# Tuning an antibody against a Rieske protein, swap by swap

The target, a Rieske (2Fe-2S) protein from Bacteroidota: MYADNLQNWNLVFNSTAELKKSLIENKTGKRQIQDKWICFLFYNEKLYAFEEMCPHQQKSLLGAQCINGDIVCPFHQYKFNLQTGCGHDLSLQTYPIKKESDRYYIQLF

The starting antibody Fv: VH: EVKLQESGGGLVQPGGSMKLSCVASGFDSDSYIMSWVRQSPEKGLEWVAEIIYVGDESATHYAESVKGKFIISRDDSKSRLYLQMNSLRAEDTGIYYCVLRLLEFEPNIYWGQGTSVTVSS VL: DIQLTQSPAFMAASPGEKVTITCSVSSSINSGSLHWYQQKSETSPKPWIYGTDVLDSGVPVRFSGSGSGTSYSLTISSMEAEDAATYYCQQSYNLVLTFGGGTKLEIK

The target site runs from a helix (A17, K20–S22) through a loop (L23–K27) into a strand (T28–R31). Other strands contribute residues such as F13, W37, F40 and Y43, and other loops add K59, L62 and F75. Numbering is sequential along each chain.

All structures and changes in binding here are predictions, not measurements. Each candidate is compared with the parent sequence, the best design so far. The starting antibody has no reliable placement on the target.

## Heavy-chain P107Y

What happens when tyrosine replaces a rigid CDR-H3 proline?

Result: Computed binding goes down. Neither version docks convincingly, so contacts cannot say why.

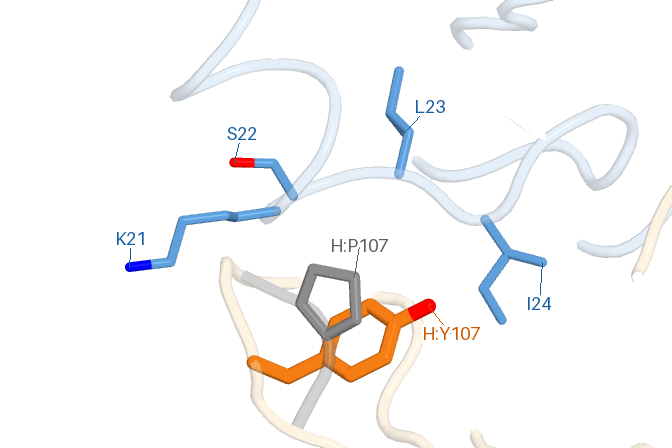
Heavy-chain P107Y near target K21–I24, with the old side chain gray, the new one orange and target residues blue. These views use one predicted model apiece and draw its polar contacts as dashes; the discussion ignores those that don't recur across predictions.

## Heavy-chain I52Q and light-chain G32K

How does glutamine in CDR-H2 fare alongside lysine in CDR-L1?

Result: The pair is inferior by the score. Placement stays uncertain, and the two effects cannot be separated.

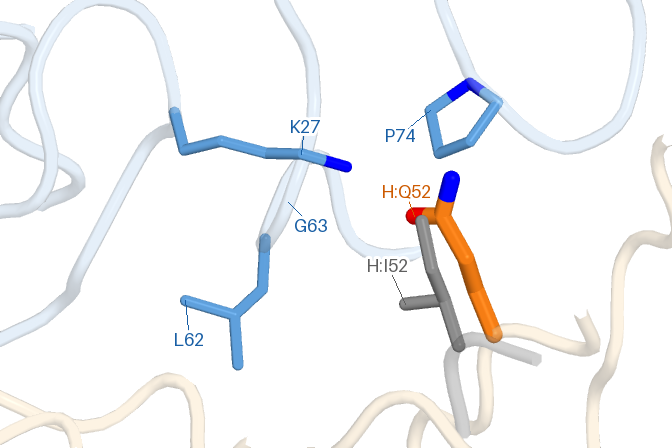
Heavy-chain I52Q with target K27, L62, G63 and P74.

## Light-chain N94W

Does tryptophan suit CDR-L3 in place of a small, polar asparagine?

Result: This is expected to be a weaker binder, with no dependable contacts to interpret.

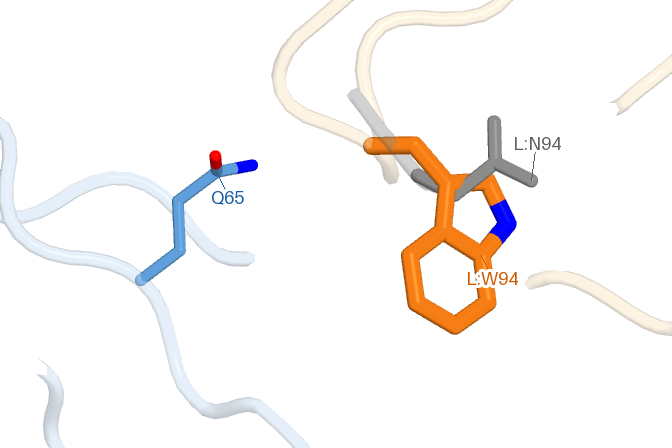
Light-chain N94W with target Q65.

## Light-chain G51S

What if a flexible CDR-L2 glycine gains a small hydroxyl side chain?

Result: Computed binding falls, and the binding mode remains unresolved.

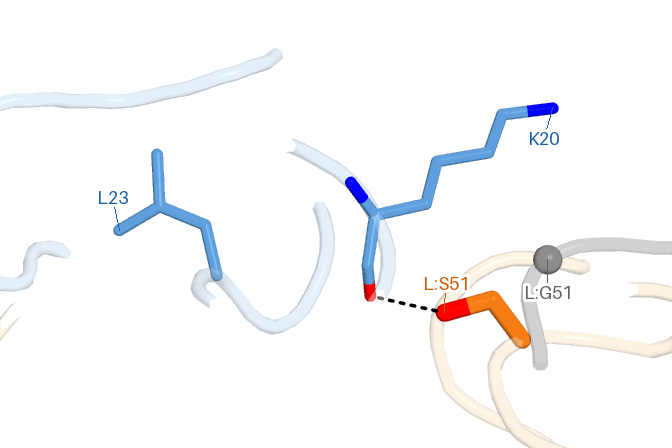
Light-chain G51S with target K20 and L23.

## Light-chain Y50Q and L55E

What comes of making a framework tyrosine glutamine and a CDR-L2 leucine glutamate?

Result: The score finds this more polar candidate inferior. It has no trustworthy pose, and neither swap can be singled out.

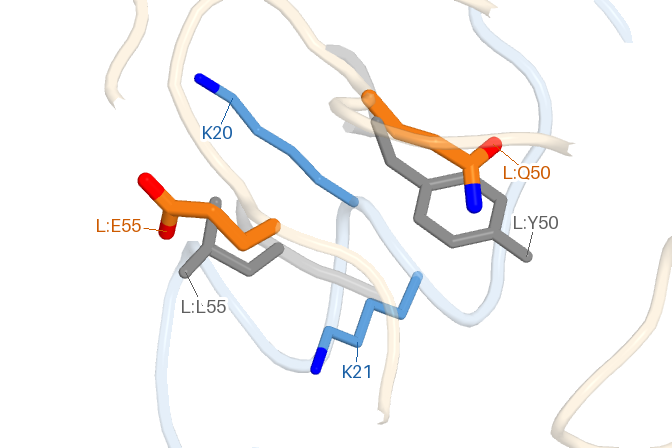
Light-chain Y50Q and L55E with target K20 and K21.

## Light-chain D53Y

How does trading a CDR-L2 negative charge for an aromatic ring play out?

Result: Predicted binding drops, again without a settled interface to explain it.

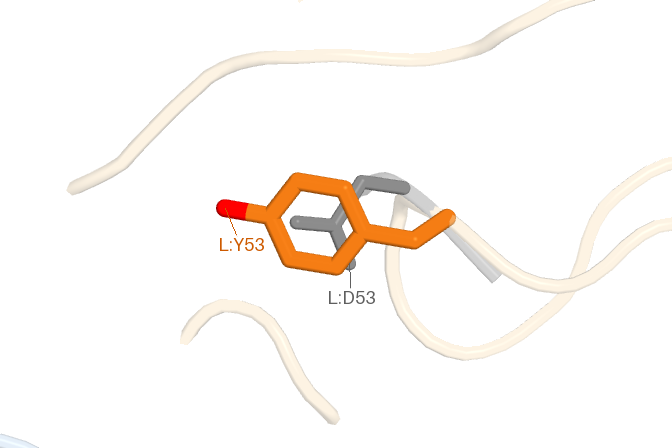
Light-chain D53Y, with the old binder laid onto the new pose and no target residue close enough to draw.

## Heavy-chain L103F

Does this CDR-H3 position prefer leucine or the larger phenylalanine?

Result: Phenylalanine is expected to give a weaker binder. Both poses are too uncertain to blame crowding.

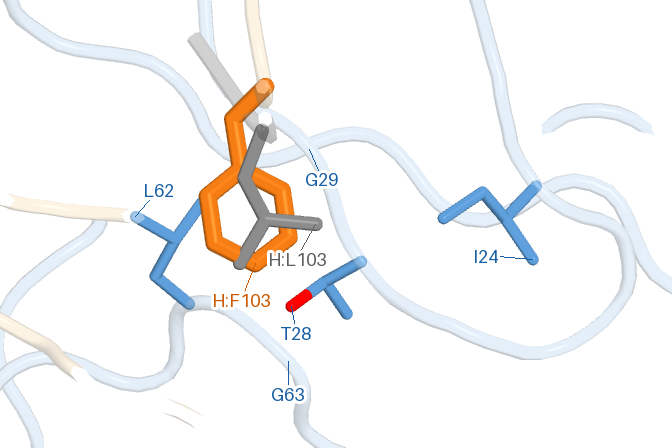
Heavy-chain L103F with target I24, T28, G29, L62 and G63.

## Heavy-chain I52H and light-chain G32R

What about histidine in CDR-H2 with arginine in CDR-L1?

Result: Computed binding declines. As with the earlier pair at these positions, no clear pose emerges.

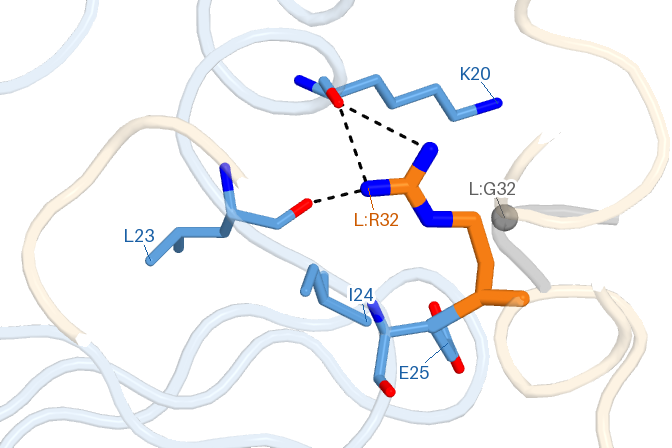
Light-chain G32R with target K20, L23, I24 and E25.

## Heavy-chain E57D

Does shortening a CDR-H2 acid by one carbon matter?

Result: Computed binding is about level. This candidate does dock credibly, with heavy-chain D57 forming a salt bridge to target K59 and resting against target F75. The parent sequence nevertheless keeps its glutamate.

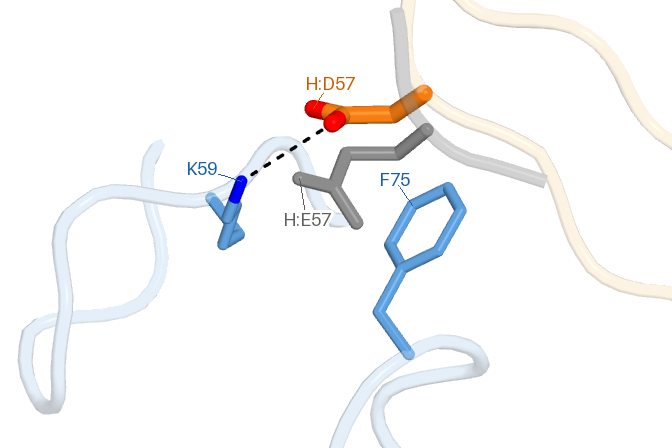
Heavy-chain E57D with target K59 and F75.

## Light-chain S92D

What does an acid do in place of a CDR-L3 serine?

Result: The candidate is inferior by the score, and its uncertain placement offers no explanation.

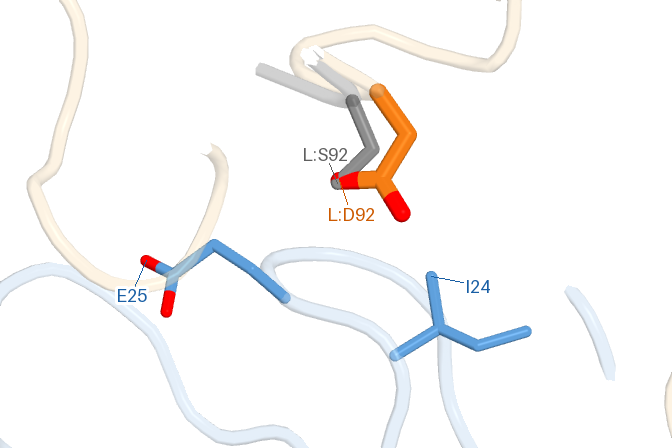
Light-chain S92D with target I24 and E25.

## Heavy-chain E106R and light-chain S33G

How does a CDR-H3 charge reversal combine with a CDR-L1 glycine?

Result: Together they are expected to make a weaker binder. Contacts are unreliable, and either swap could be responsible.

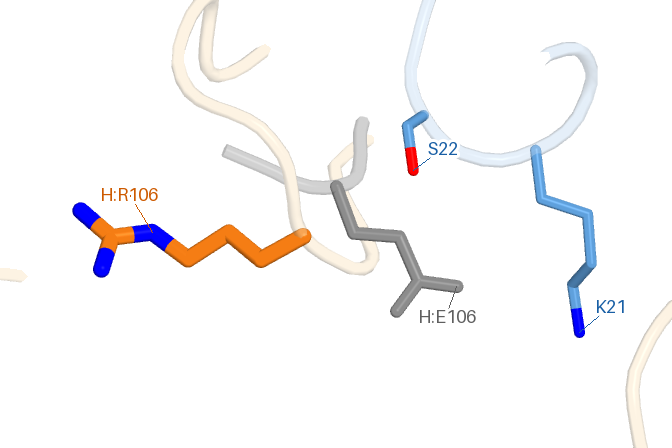
Heavy-chain E106R with target K21 and S22.

## Heavy-chain I52W

What happens with tryptophan as a lone swap at this CDR-H2 position?

Result: Computed binding goes down, with docking still ambiguous. The starting antibody remains the parent sequence.

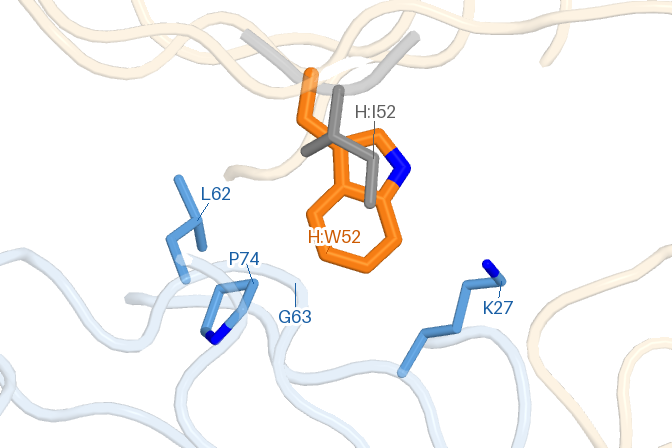
Heavy-chain I52W with target K27, L62, G63 and P74.

## Heavy-chain F105L

What if a CDR-H3 phenylalanine becomes leucine?

Result: Computed binding goes up, and the swap is carried forward. Where the parent sequence had no clear placement, heavy-chain L105 now nestles among target F13, S22, L23, G29, K30 and R31. A branched, nonpolar side chain may fit between helix and strand more easily than a flat ring.

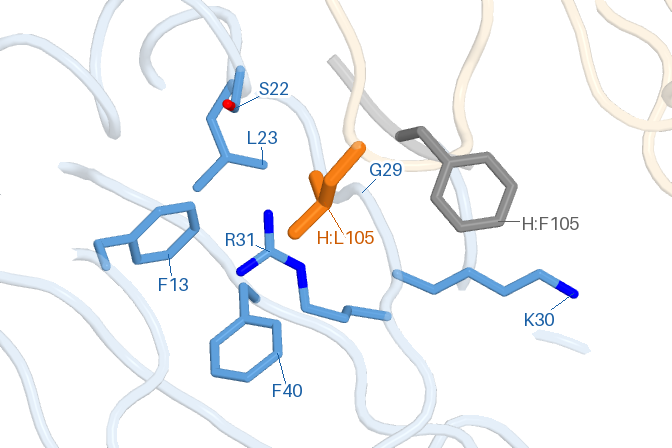
Heavy-chain F105L with target F13, S22, L23, G29–R31 and F40.

## Light-chain D53L

How does leucine compare with this CDR-L2 aspartate?

Result: It is expected to make a much weaker binder. Light-chain D53 forms a salt bridge with target K20 in the parent sequence, and with leucine the whole pose becomes uncertain. Tyrosine also lost ground here, which suggests that the negative charge matters.

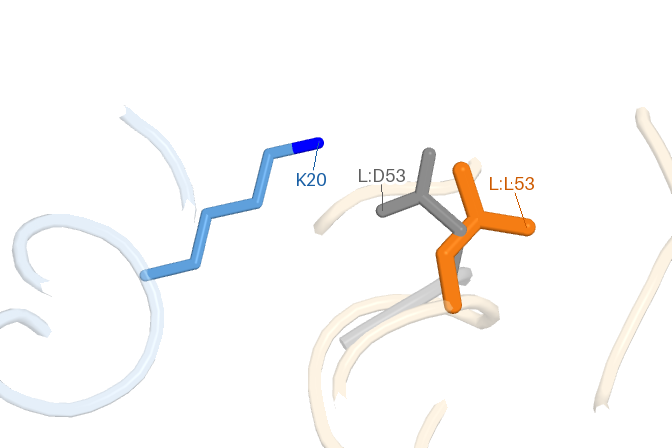
Light-chain D53L with target K20.

## Light-chain Y50I

What does isoleucine do in place of this framework tyrosine?

Result: The candidate is far superior by the score and becomes the parent sequence. The tyrosine lay against target K21, whereas isoleucine only grazes target K20 and K21. Meanwhile, heavy-chain P107 gains contact with target S22, and heavy-chain L105 loses target G29.

These contacts do not readily explain so large a gain. A compact nonpolar residue may let the helix seat better. Glutamine brought no such benefit, though it came with a second swap.

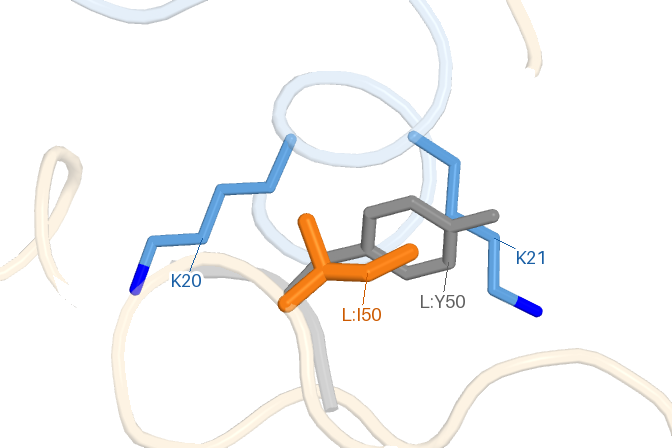
Light-chain Y50I with target K20 and K21.

## Light-chain D56L

What follows when another CDR-L2 aspartate becomes leucine?

Result: Computed binding is essentially unchanged, and the parent sequence stands. The aspartate only brushes target K21, while leucine packs against it, as does light-chain I50 now. Extra contact alone evidently does not guarantee a predicted gain.

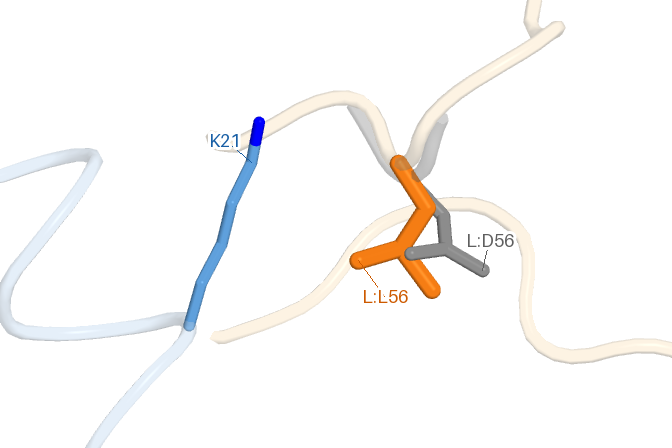
Light-chain D56L with target K21.

## Heavy-chain V54F

How does phenylalanine fare in place of a CDR-H2 valine?

Result: Computed binding falls sharply. Heavy-chain V54 sits against target L62 and F75, but with phenylalanine the antibody has no reliable pose. The patch is hydrophobic, so the likely problem is the ring's size or shape.

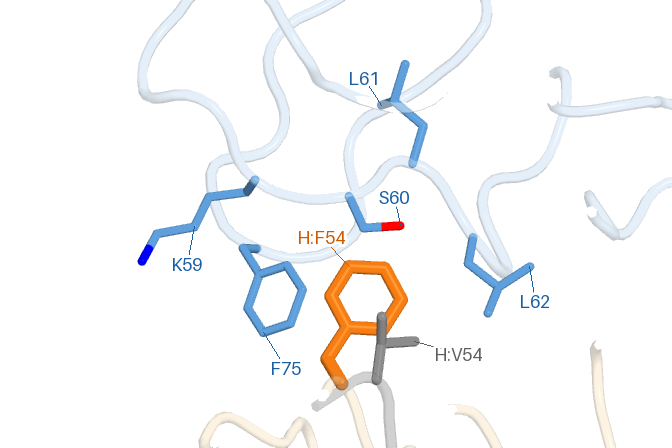
Heavy-chain V54F with target K59–L62 and F75.

## Heavy-chain R101Y and E106G

What happens when two charged CDR-H3 residues become tyrosine and glycine?

Result: The candidate is expected to be a stronger binder, and both swaps are kept. Heavy-chain Y101 preserves the arginine's packing on target I24 and adds a hydrogen bond to that residue's backbone. Heavy-chain E106 only skimmed target K21 and S22, while G106 makes a backbone-to-backbone hydrogen bond with S22.

Nearby, heavy-chain E104 shifts from target K30 to W37, heavy-chain L105 picks up target G29 and F40, and heavy-chain P107 leaves target S22. Glycine's flexibility may help the loop settle, but neither swap can be credited alone.

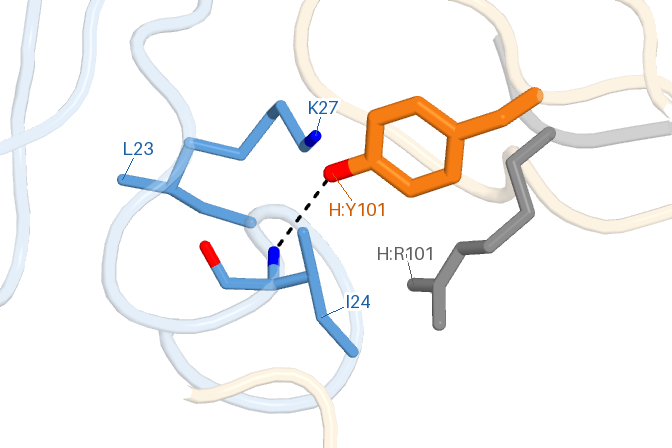
Heavy-chain R101Y with target L23, I24 and K27.

## The best design

The best design carries heavy-chain R101Y, F105L and E106G with light-chain Y50I. It is far superior to the start by the score, and its interface is confidently modelled.

Its sequence: VH: EVKLQESGGGLVQPGGSMKLSCVASGFDSDSYIMSWVRQSPEKGLEWVAEIIYVGDESATHYAESVKGKFIISRDDSKSRLYLQMNSLRAEDTGIYYCVLYLLELGPNIYWGQGTSVTVSS VL: DIQLTQSPAFMAASPGEKVTITCSVSSSINSGSLHWYQQKSETSPKPWIIGTDVLDSGVPVRFSGSGSGTSYSLTISSMEAEDAATYYCQQSYNLVLTFGGGTKLEIK

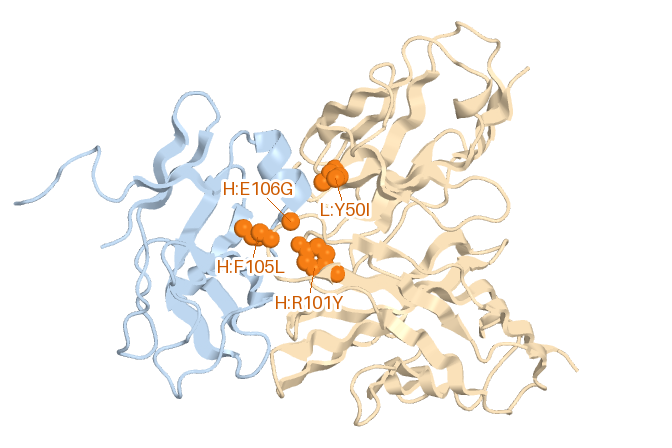
The whole final complex, with the target pale blue, the binder pale orange and side chains that differ from the start as orange spheres.

## What this target wants

The predictions favor a CDR-H3 that combines nonpolar packing with backbone hydrogen bonds. Leucine at heavy-chain 105 is the centerpiece, touching target F13, L23, G29–R31 and F40. Heavy-chain L103 and L105 both bond to the backbone of target K30. Heavy-chain Y101 and G106, favored as a pair, bond to the backbone of target I24 and S22.

At the target helix, the predictions favor an acid at light-chain 53 for K20, and a compact nonpolar residue at light-chain 50 beside K20 and K21. Across the site, valine at heavy-chain 54 suits target L62 and F75, and either acid at heavy-chain 57 can pair with target K59. Light-chain S33 and Y93 add hydrogen bonds to target E25, N26 and Y43, though neither was varied alone.

The models argue against removing the charge at light-chain 53, and against bulky aromatics at heavy-chain 52, 54, 103, 105 and 107 or light-chain 50 and 94. Of these warnings, light-chain 50 and 53 and heavy-chain 54 are best supported, since each was tested on a parent sequence with a credible pose.